User: How can a binder cover exposed hydrophobic side chains while also satisfying the charges and backbone groups around them? That is the problem at this helix-and-loop site on a DUF5615 domain-containing protein from Poribacteria bacterium.

The target is: MRLLADENFNRIEVEMLRSRGHDLVWIEEETPGIDDQMVLSRATSEGRVLLTSDKGHFGRLIFRHKQKAPFGVILFRVRRDNRSPSEVAQIMANVVESRSDWTENFFVVHNENDIQQRPMPS

The starting 89-residue minibinder is: MSFERVFERLKEVLKELLKGGVYIPVEVDNFRLALMLDEEKGEVKIYIYSKKTKKKLMVKIKAPGKNYKIALESLLEKREEIRKFVEEN

Backbone model:
């Protein structure tokens, strides 16, 4: 799957997704400190699902400021205080692989069994 | 030397961006460039990153109606700021 991870991802999570065969661009590797508007624009132009753990910034851009994200956004809110970094990465990878189509929706993920979906604004 | 190559590439990419409205990442020497059109604001955001120094520059230029002539004039107003960054990094 074609993915874009924001700079808040860590190396373990990125390497887990890549080891699963995903084509992942990581903002911290390529354009550290680039603004979120440009992150969304890249996701759109390259046909990538945006993966983020940042609870407000992308939601605000999409729902308040109407910036497009046609290939979808996955906001991970996976609880970390009871899990190793490897376990968190595994949950993220399993969630990404649980569907083939994330388009036109903003997803909030707490675990593999708790995925909330909200349509993008038209 | 790097500045001339970077600046010429920015002009080329700006022209392509305004034709299609596409985010365009490119590399020139040790620099990574990215341009994004904000069509509603009539602006282009330009990101320049040095892989050598790990420093970045963000500038905005005017591009109302995707007009290349106006956008190029706005880019030229940023020429010295970009030159300074490229030469220092």

Reply: The binder lays four strands against the site, where the target's hydrophobic Ile34 and Met38 sit among polar neighbours such as Glu30, Asp35, Gln37 and Ser41. All structures and outcomes here are computed from models of the interface, not measured.

User: What does p.Tyr47Leu do on the binder's third strand?

Reply: It is predicted to be highly damaging. Tyr47 touches the target's Thr31, Ile34 and Met38 and hydrogen-bonds to the backbone of Thr31 and Pro32. With leucine, the binder cannot be placed reliably, suggesting that hydrophobicity alone cannot replace the ring and its hydroxyl. Tyrosine stays.

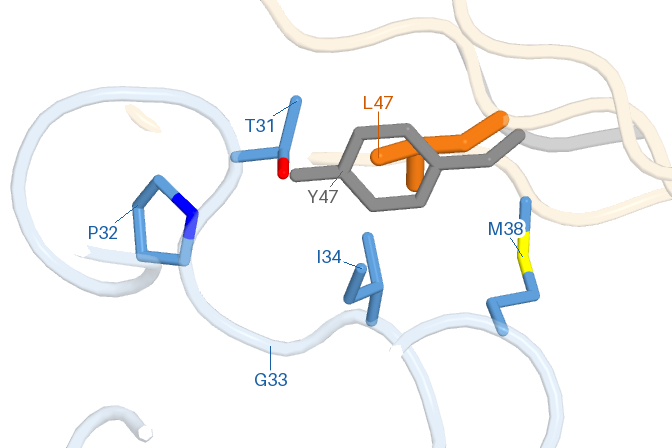
The p.Tyr47Leu edit, with the old side chain gray, the new one orange, and target Thr31, Pro32, Ile34 and Met38 blue. In every panel, a dashed line is a polar contact in that particular model; the description keeps to bonds found in a majority of the models.

User: And p.Asp38Glu on the second strand?

Reply: It is predicted to be tolerated, with no real gain. Both acids hydrogen-bond to the target's Gln37, so the extra carbon seems to matter little. The binder keeps Asp38.

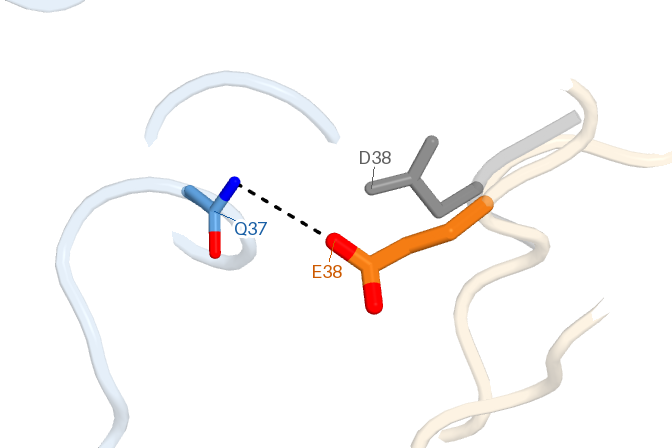
The p.Asp38Glu edit beside target Gln37.

User: What about p.Tyr23Phe on the first strand?

Reply: This variant is predicted to bind more tightly and becomes the best design so far. The ring still rests against the target's Ile34, Met38, Ser41 and Arg42, and a backbone hydrogen bond to target Ser45 appears. Dropping the hydroxyl may make the ring easier to bury.

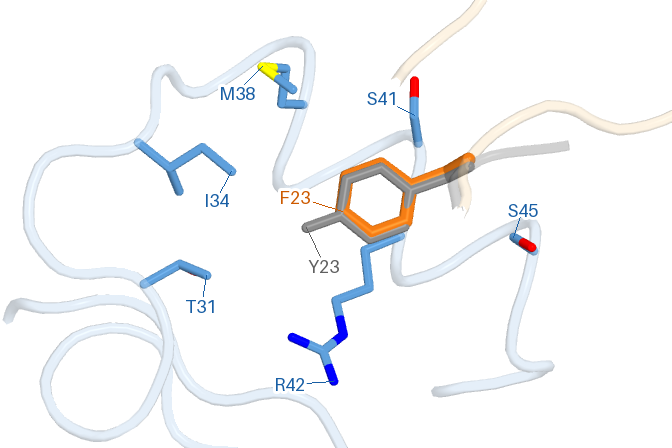
The p.Tyr23Phe edit among target Ile34, Met38, Ser41, Arg42 and Ser45.

User: How does p.Lys45Met fare on the third strand?

Reply: Predicted affinity is about the same, so Lys45 stays. Lysine forms a salt bridge with the target's Asp35, hydrogen-bonds to Gln37 and touches Met38. Methionine simply lies against Asp35 and Met38, so nonpolar contact may compensate for the lost polar bonds.

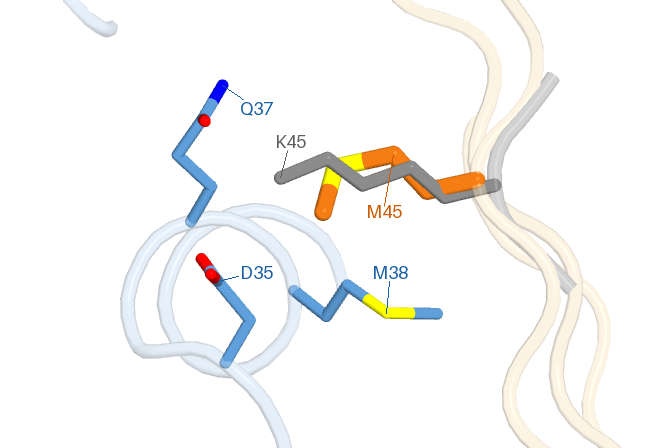
The p.Lys45Met edit with target Asp35, Gln37 and Met38.

User: Suppose p.Val22Ala, in a binder loop, comes together with p.Phe23His?

Reply: The pair scores far below the best design so far in silico and is dropped. Val22 only grazes the target's Ser41, while Phe23 covers the patch around Met38; after the edits, no dependable binding arrangement emerges. The more polar histidine may suit that patch poorly, but this trial cannot separate the two edits.

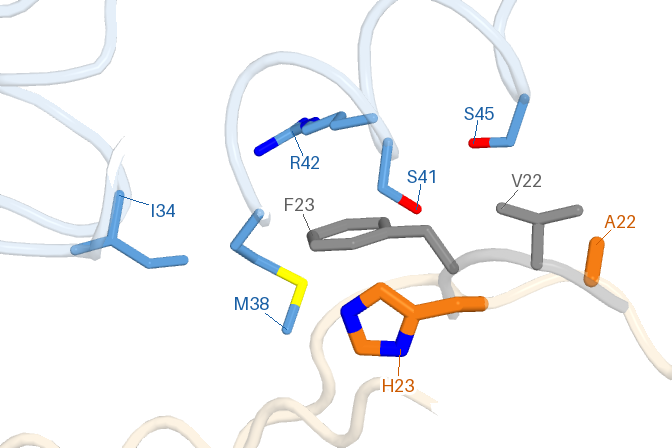
The p.Val22Ala and p.Phe23His edits with target Ile34, Met38, Ser41 and Arg42.

User: What happens with p.Lys45Asn?

Reply: The variant is predicted to bind much more weakly, and lysine remains. Asparagine touches the target's Met38 but loses the bonds to Asp35 and Gln37, and binder Phe23 loses contact with target Ser41. Unlike methionine, this short polar residue probably offers too little hydrophobic surface in exchange.

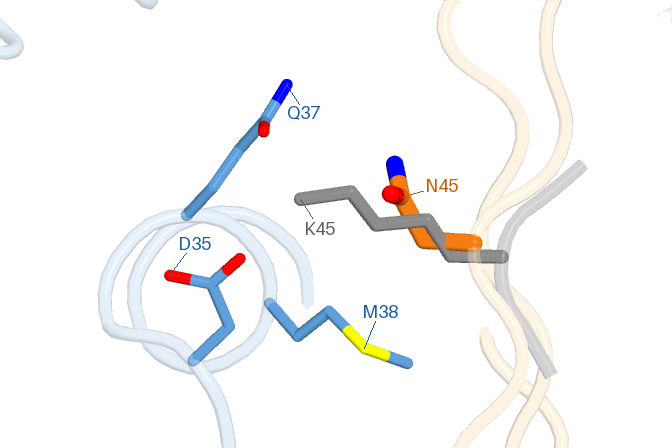
The p.Lys45Asn edit near target Asp35, Gln37 and Met38.

User: And a ring there, with p.Lys45Tyr?

Reply: Predicted affinity is far lower, so the edit is discarded. Of lysine's target partners, tyrosine keeps only Met38. Binder Asp38 also loses its hydrogen bond to target Gln37, although binder Lys56 gains one to the backbone of target Gly33. The rigid ring may disturb the local fit.

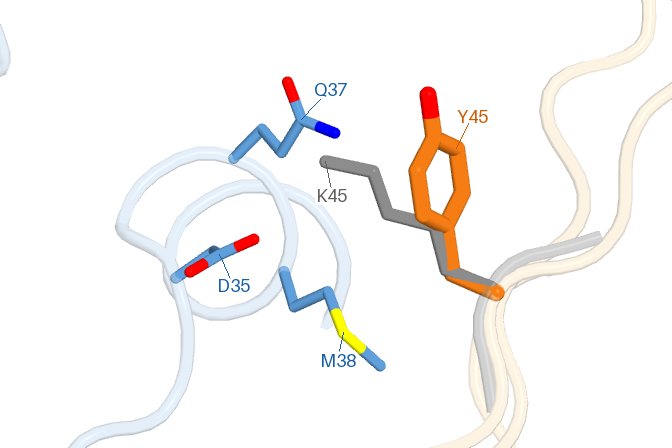
The p.Lys45Tyr edit beside target Asp35, Gln37 and Met38.

User: What does p.Phe23Ala do?

Reply: It is predicted to be severely damaging and is not kept. The ring spanning the target's Ile34, Met38, Ser41 and Arg42 is gone, and the modelled complex becomes uncertain. A methyl group is presumably too small to cover that surface.

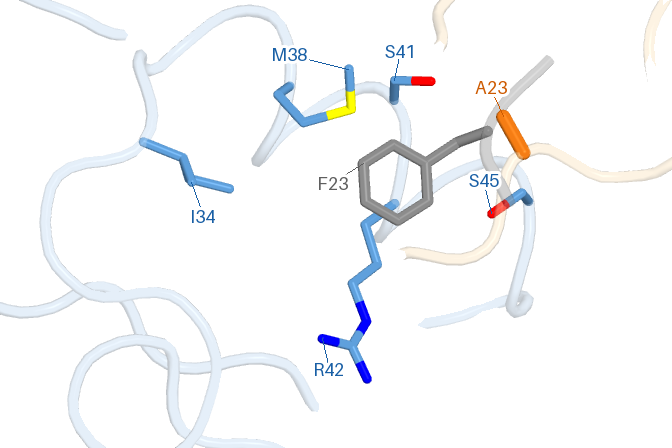
The p.Phe23Ala edit with target Ile34, Met38, Ser41 and Arg42.

User: How about p.Ala34Glu on the second strand?

Reply: It greatly underperforms in silico, so alanine stays. Binder Ala34 lightly brushes the target's Ile34 and Met38, whereas the glutamate variant has no convincing placement. A larger, charged group probably fits badly so near these hydrophobic residues.

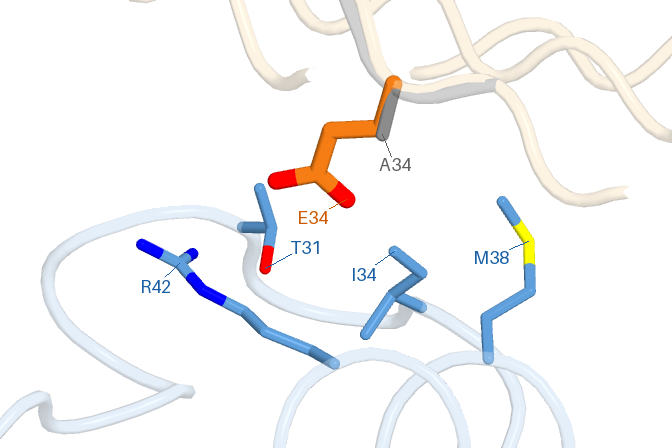
The p.Ala34Glu variant laid onto the earlier design's pose, with target Thr31, Ile34, Met38 and Arg42.

User: What comes of p.Phe23Thr?

Reply: Predicted affinity is much lower, and Phe23 is retained. Its broad contact around the target's Met38 gives way to an interface too uncertain to describe. Small, branched and polar, threonine seems a poor substitute for a flat hydrophobic ring.

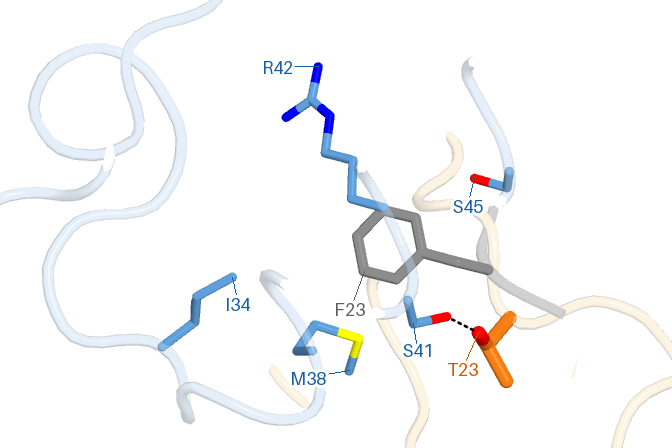
The p.Phe23Thr edit among target Ile34, Met38, Ser41 and Arg42.

User: What about p.Pro25Leu on the first strand with p.Arg32Lys on the second?

Reply: Together they are predicted to be advantageous, and both enter the best design so far. Proline skims the target's Arg42 and Glu46, while leucine settles against Thr31. Arginine hydrogen-bonds to the backbone of target Glu29 and Glu30; lysine keeps the bond and packing at Glu30 only. Binder Phe23 also loses contact with target Ile34. Leucine may improve packing and suit a strand better, but neither edit can be credited alone.

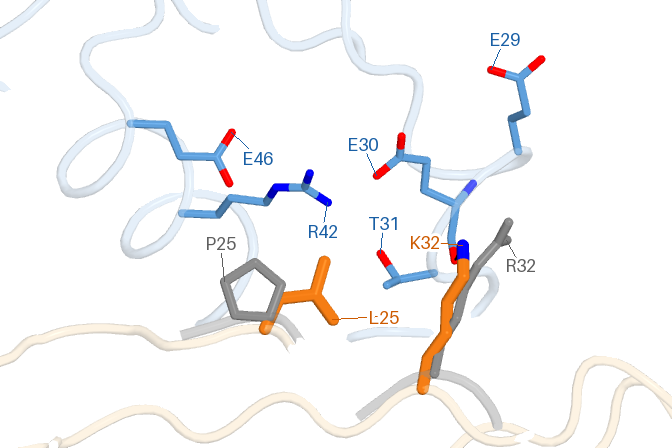
The p.Pro25Leu and p.Arg32Lys edits with target Glu29, Glu30, Thr31, Arg42 and Glu46.

User: How does p.Met36Tyr fare on the second strand?

Reply: This variant is predicted to bind far more weakly, so Met36 stays. Both residues touch the target's Gln37, Met38 and Ser41. With tyrosine, however, binder Phe23 loses its backbone bond to target Ser45, and binder Lys45 loses contact with target Met38. The ring may shift an interface to which flexible methionine can adapt.

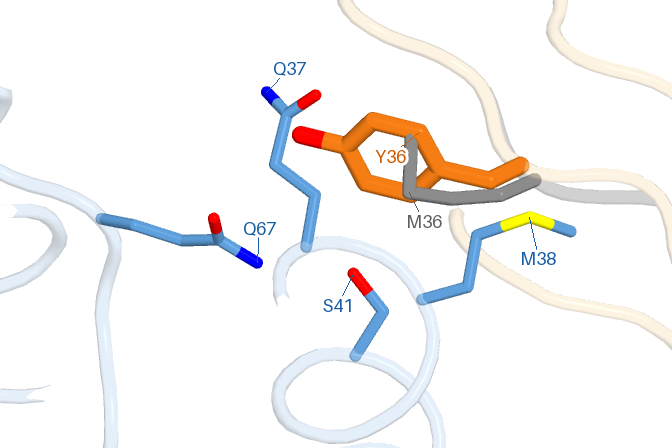
The p.Met36Tyr edit near target Gln37, Met38, Ser41 and Gln67.

User: And p.Tyr49Ser on the third strand?

Reply: It scores far below the best design so far in the predictions and is set aside. Tyr49 lies against the target's Pro32, whereas serine makes no lasting contact. Aromatic rings often stack well on proline, which may explain the cost.

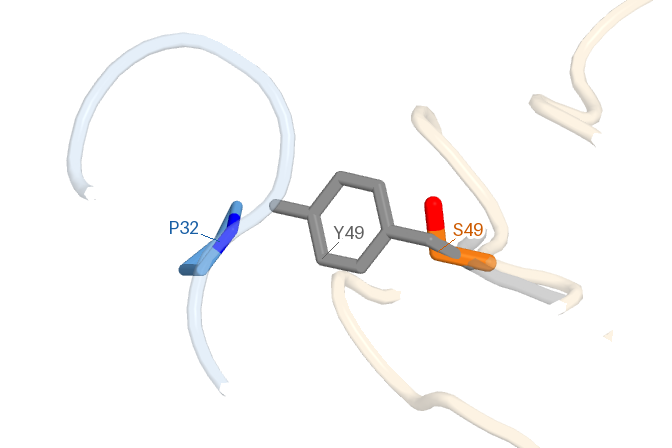
The p.Tyr49Ser edit beside target Pro32.

User: What if the second strand takes both p.Lys32Ala and p.Leu35Val?

Reply: The combination is predicted to be very damaging, and neither edit is kept. Alanine gives up lysine's packing and hydrogen bond at the target's Glu30, while valine, like leucine, scarcely reaches Met38. Binder Leu25 also loses its contact with target Thr31, and binder Tyr47 its bond to that residue's backbone. Losing lysine may loosen this edge, though valine could contribute.

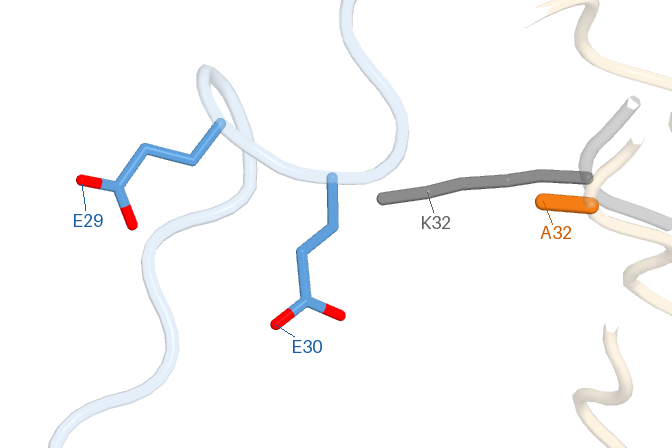
The p.Lys32Ala edit with target Glu29 and Glu30.

User: What about p.Leu35Tyr with p.Met36Asp?

Reply: Predicted affinity is far lower, and both are dropped. Beforehand, Leu35 has only marginal contact with the target's Met38, while Met36 lies across Gln37, Met38 and Ser41. Afterwards, no reliable complex is predicted. Burying aspartate's charge could be costly, but the bulky tyrosine may share the blame.

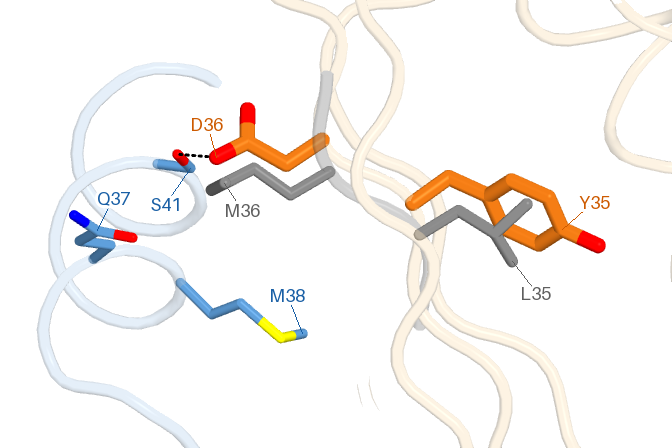
The p.Leu35Tyr and p.Met36Asp edits with target Gln37, Met38 and Ser41.

User: What does a positive charge do, with p.Ala34Lys?

Reply: It underperforms by a wide margin in silico, so Ala34 remains. Alanine sits just within reach of the target's Ile34 and Met38; with lysine, the binder's position is unresolved. Since both charges fare poorly, limited room or the cost of burying a charge is a plausible cause.

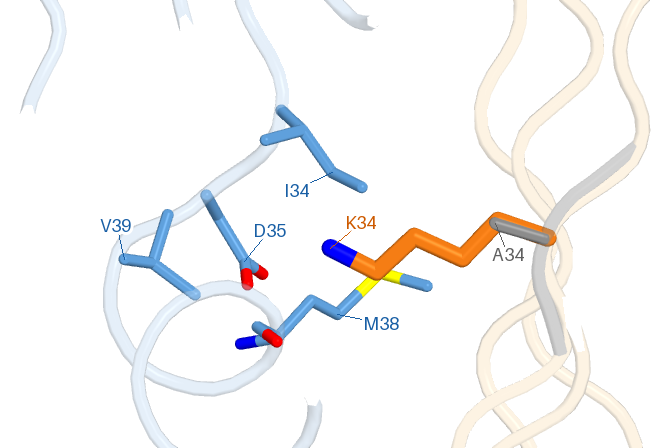
The p.Ala34Lys variant laid onto the earlier design's pose, with target Ile34, Asp35, Met38 and Val39.

User: How does p.Val22Leu fare in the loop?

Reply: The variant is predicted to bind more tightly and becomes the best design so far. Valine hardly reaches the target's Ser41, but leucine rests on both Ser41 and Thr44, and binder Phe23 regains contact with target Ile34. The longer side chain appears to extend the interface along the helix.

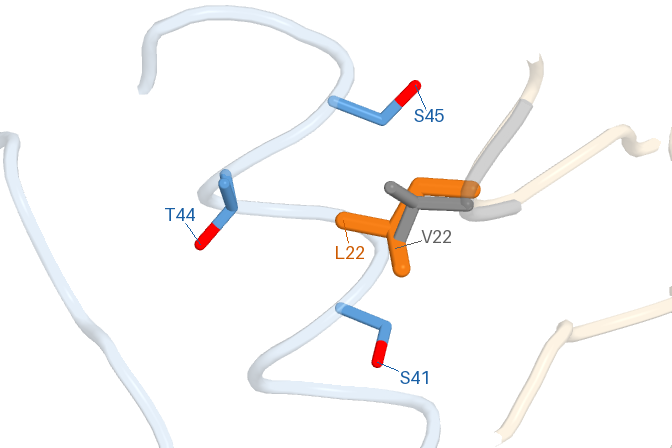
The p.Val22Leu edit beside target Ser41, Thr44 and Ser45.

User: And p.Lys45Leu?

Reply: It is predicted to be tolerated, with essentially no change, so lysine stays. Leucine keeps contact with the target's Met38 without bonding to Asp35 or Gln37. As with methionine, an aliphatic side chain seems sufficient here.

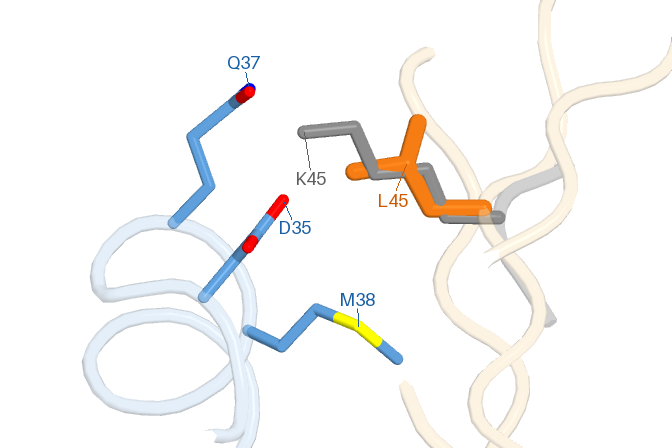
The p.Lys45Leu edit with target Asp35, Gln37 and Met38.

User: Which design is best overall, and what does this target want from a binder?

Reply: The best carries p.Val22Leu, p.Tyr23Phe, p.Pro25Leu and p.Arg32Lys. It far outperforms the starting design in silico, and its interface is predicted with confidence.

Its sequence is: MSFERVFERLKEVLKELLKGGLFILVEVDNFKLALMLDEEKGEVKIYIYSKKTKKKLMVKIKAPGKNYKIALESLLEKREEIRKFVEEN

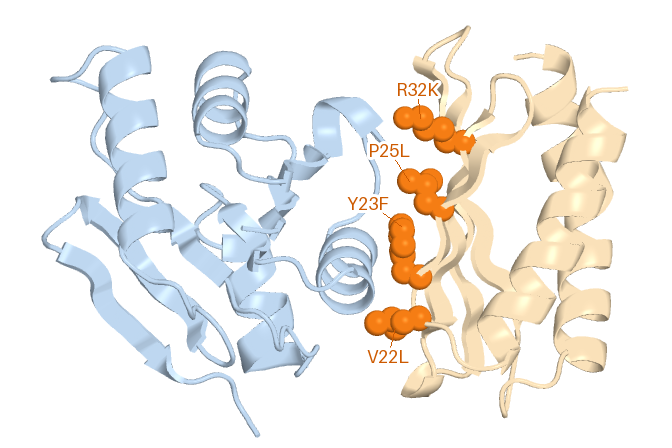
The whole final complex, with the target pale blue, the binder pale orange, and side chains that differ from the start as orange spheres.

The predictions favor hydrophobic cover over the target's Ile34, Met38 and adjoining helix surface. On the binder, that means phenylalanine at 23, flexible methionine at 36, leucine at 22, and tyrosine at 47, which also hydrogen-bonds to the target's loop backbone. Binder Tyr49 covers target Pro32, while binder Leu25 and Lys32, favored as a pair, meet target Thr31 and Glu30.

At binder position 45, lysine, methionine and leucine do about equally well, suggesting that aliphatic contact can stand in for the salt bridge. Either acid at binder position 38 can engage target Gln37.

The predictions disfavor replacing the binder's rings at 23, 47 or 49 with smaller side chains, putting a long charged residue in place of Ala34, introducing tyrosine at 36 or 45, or placing short, polar asparagine at 45.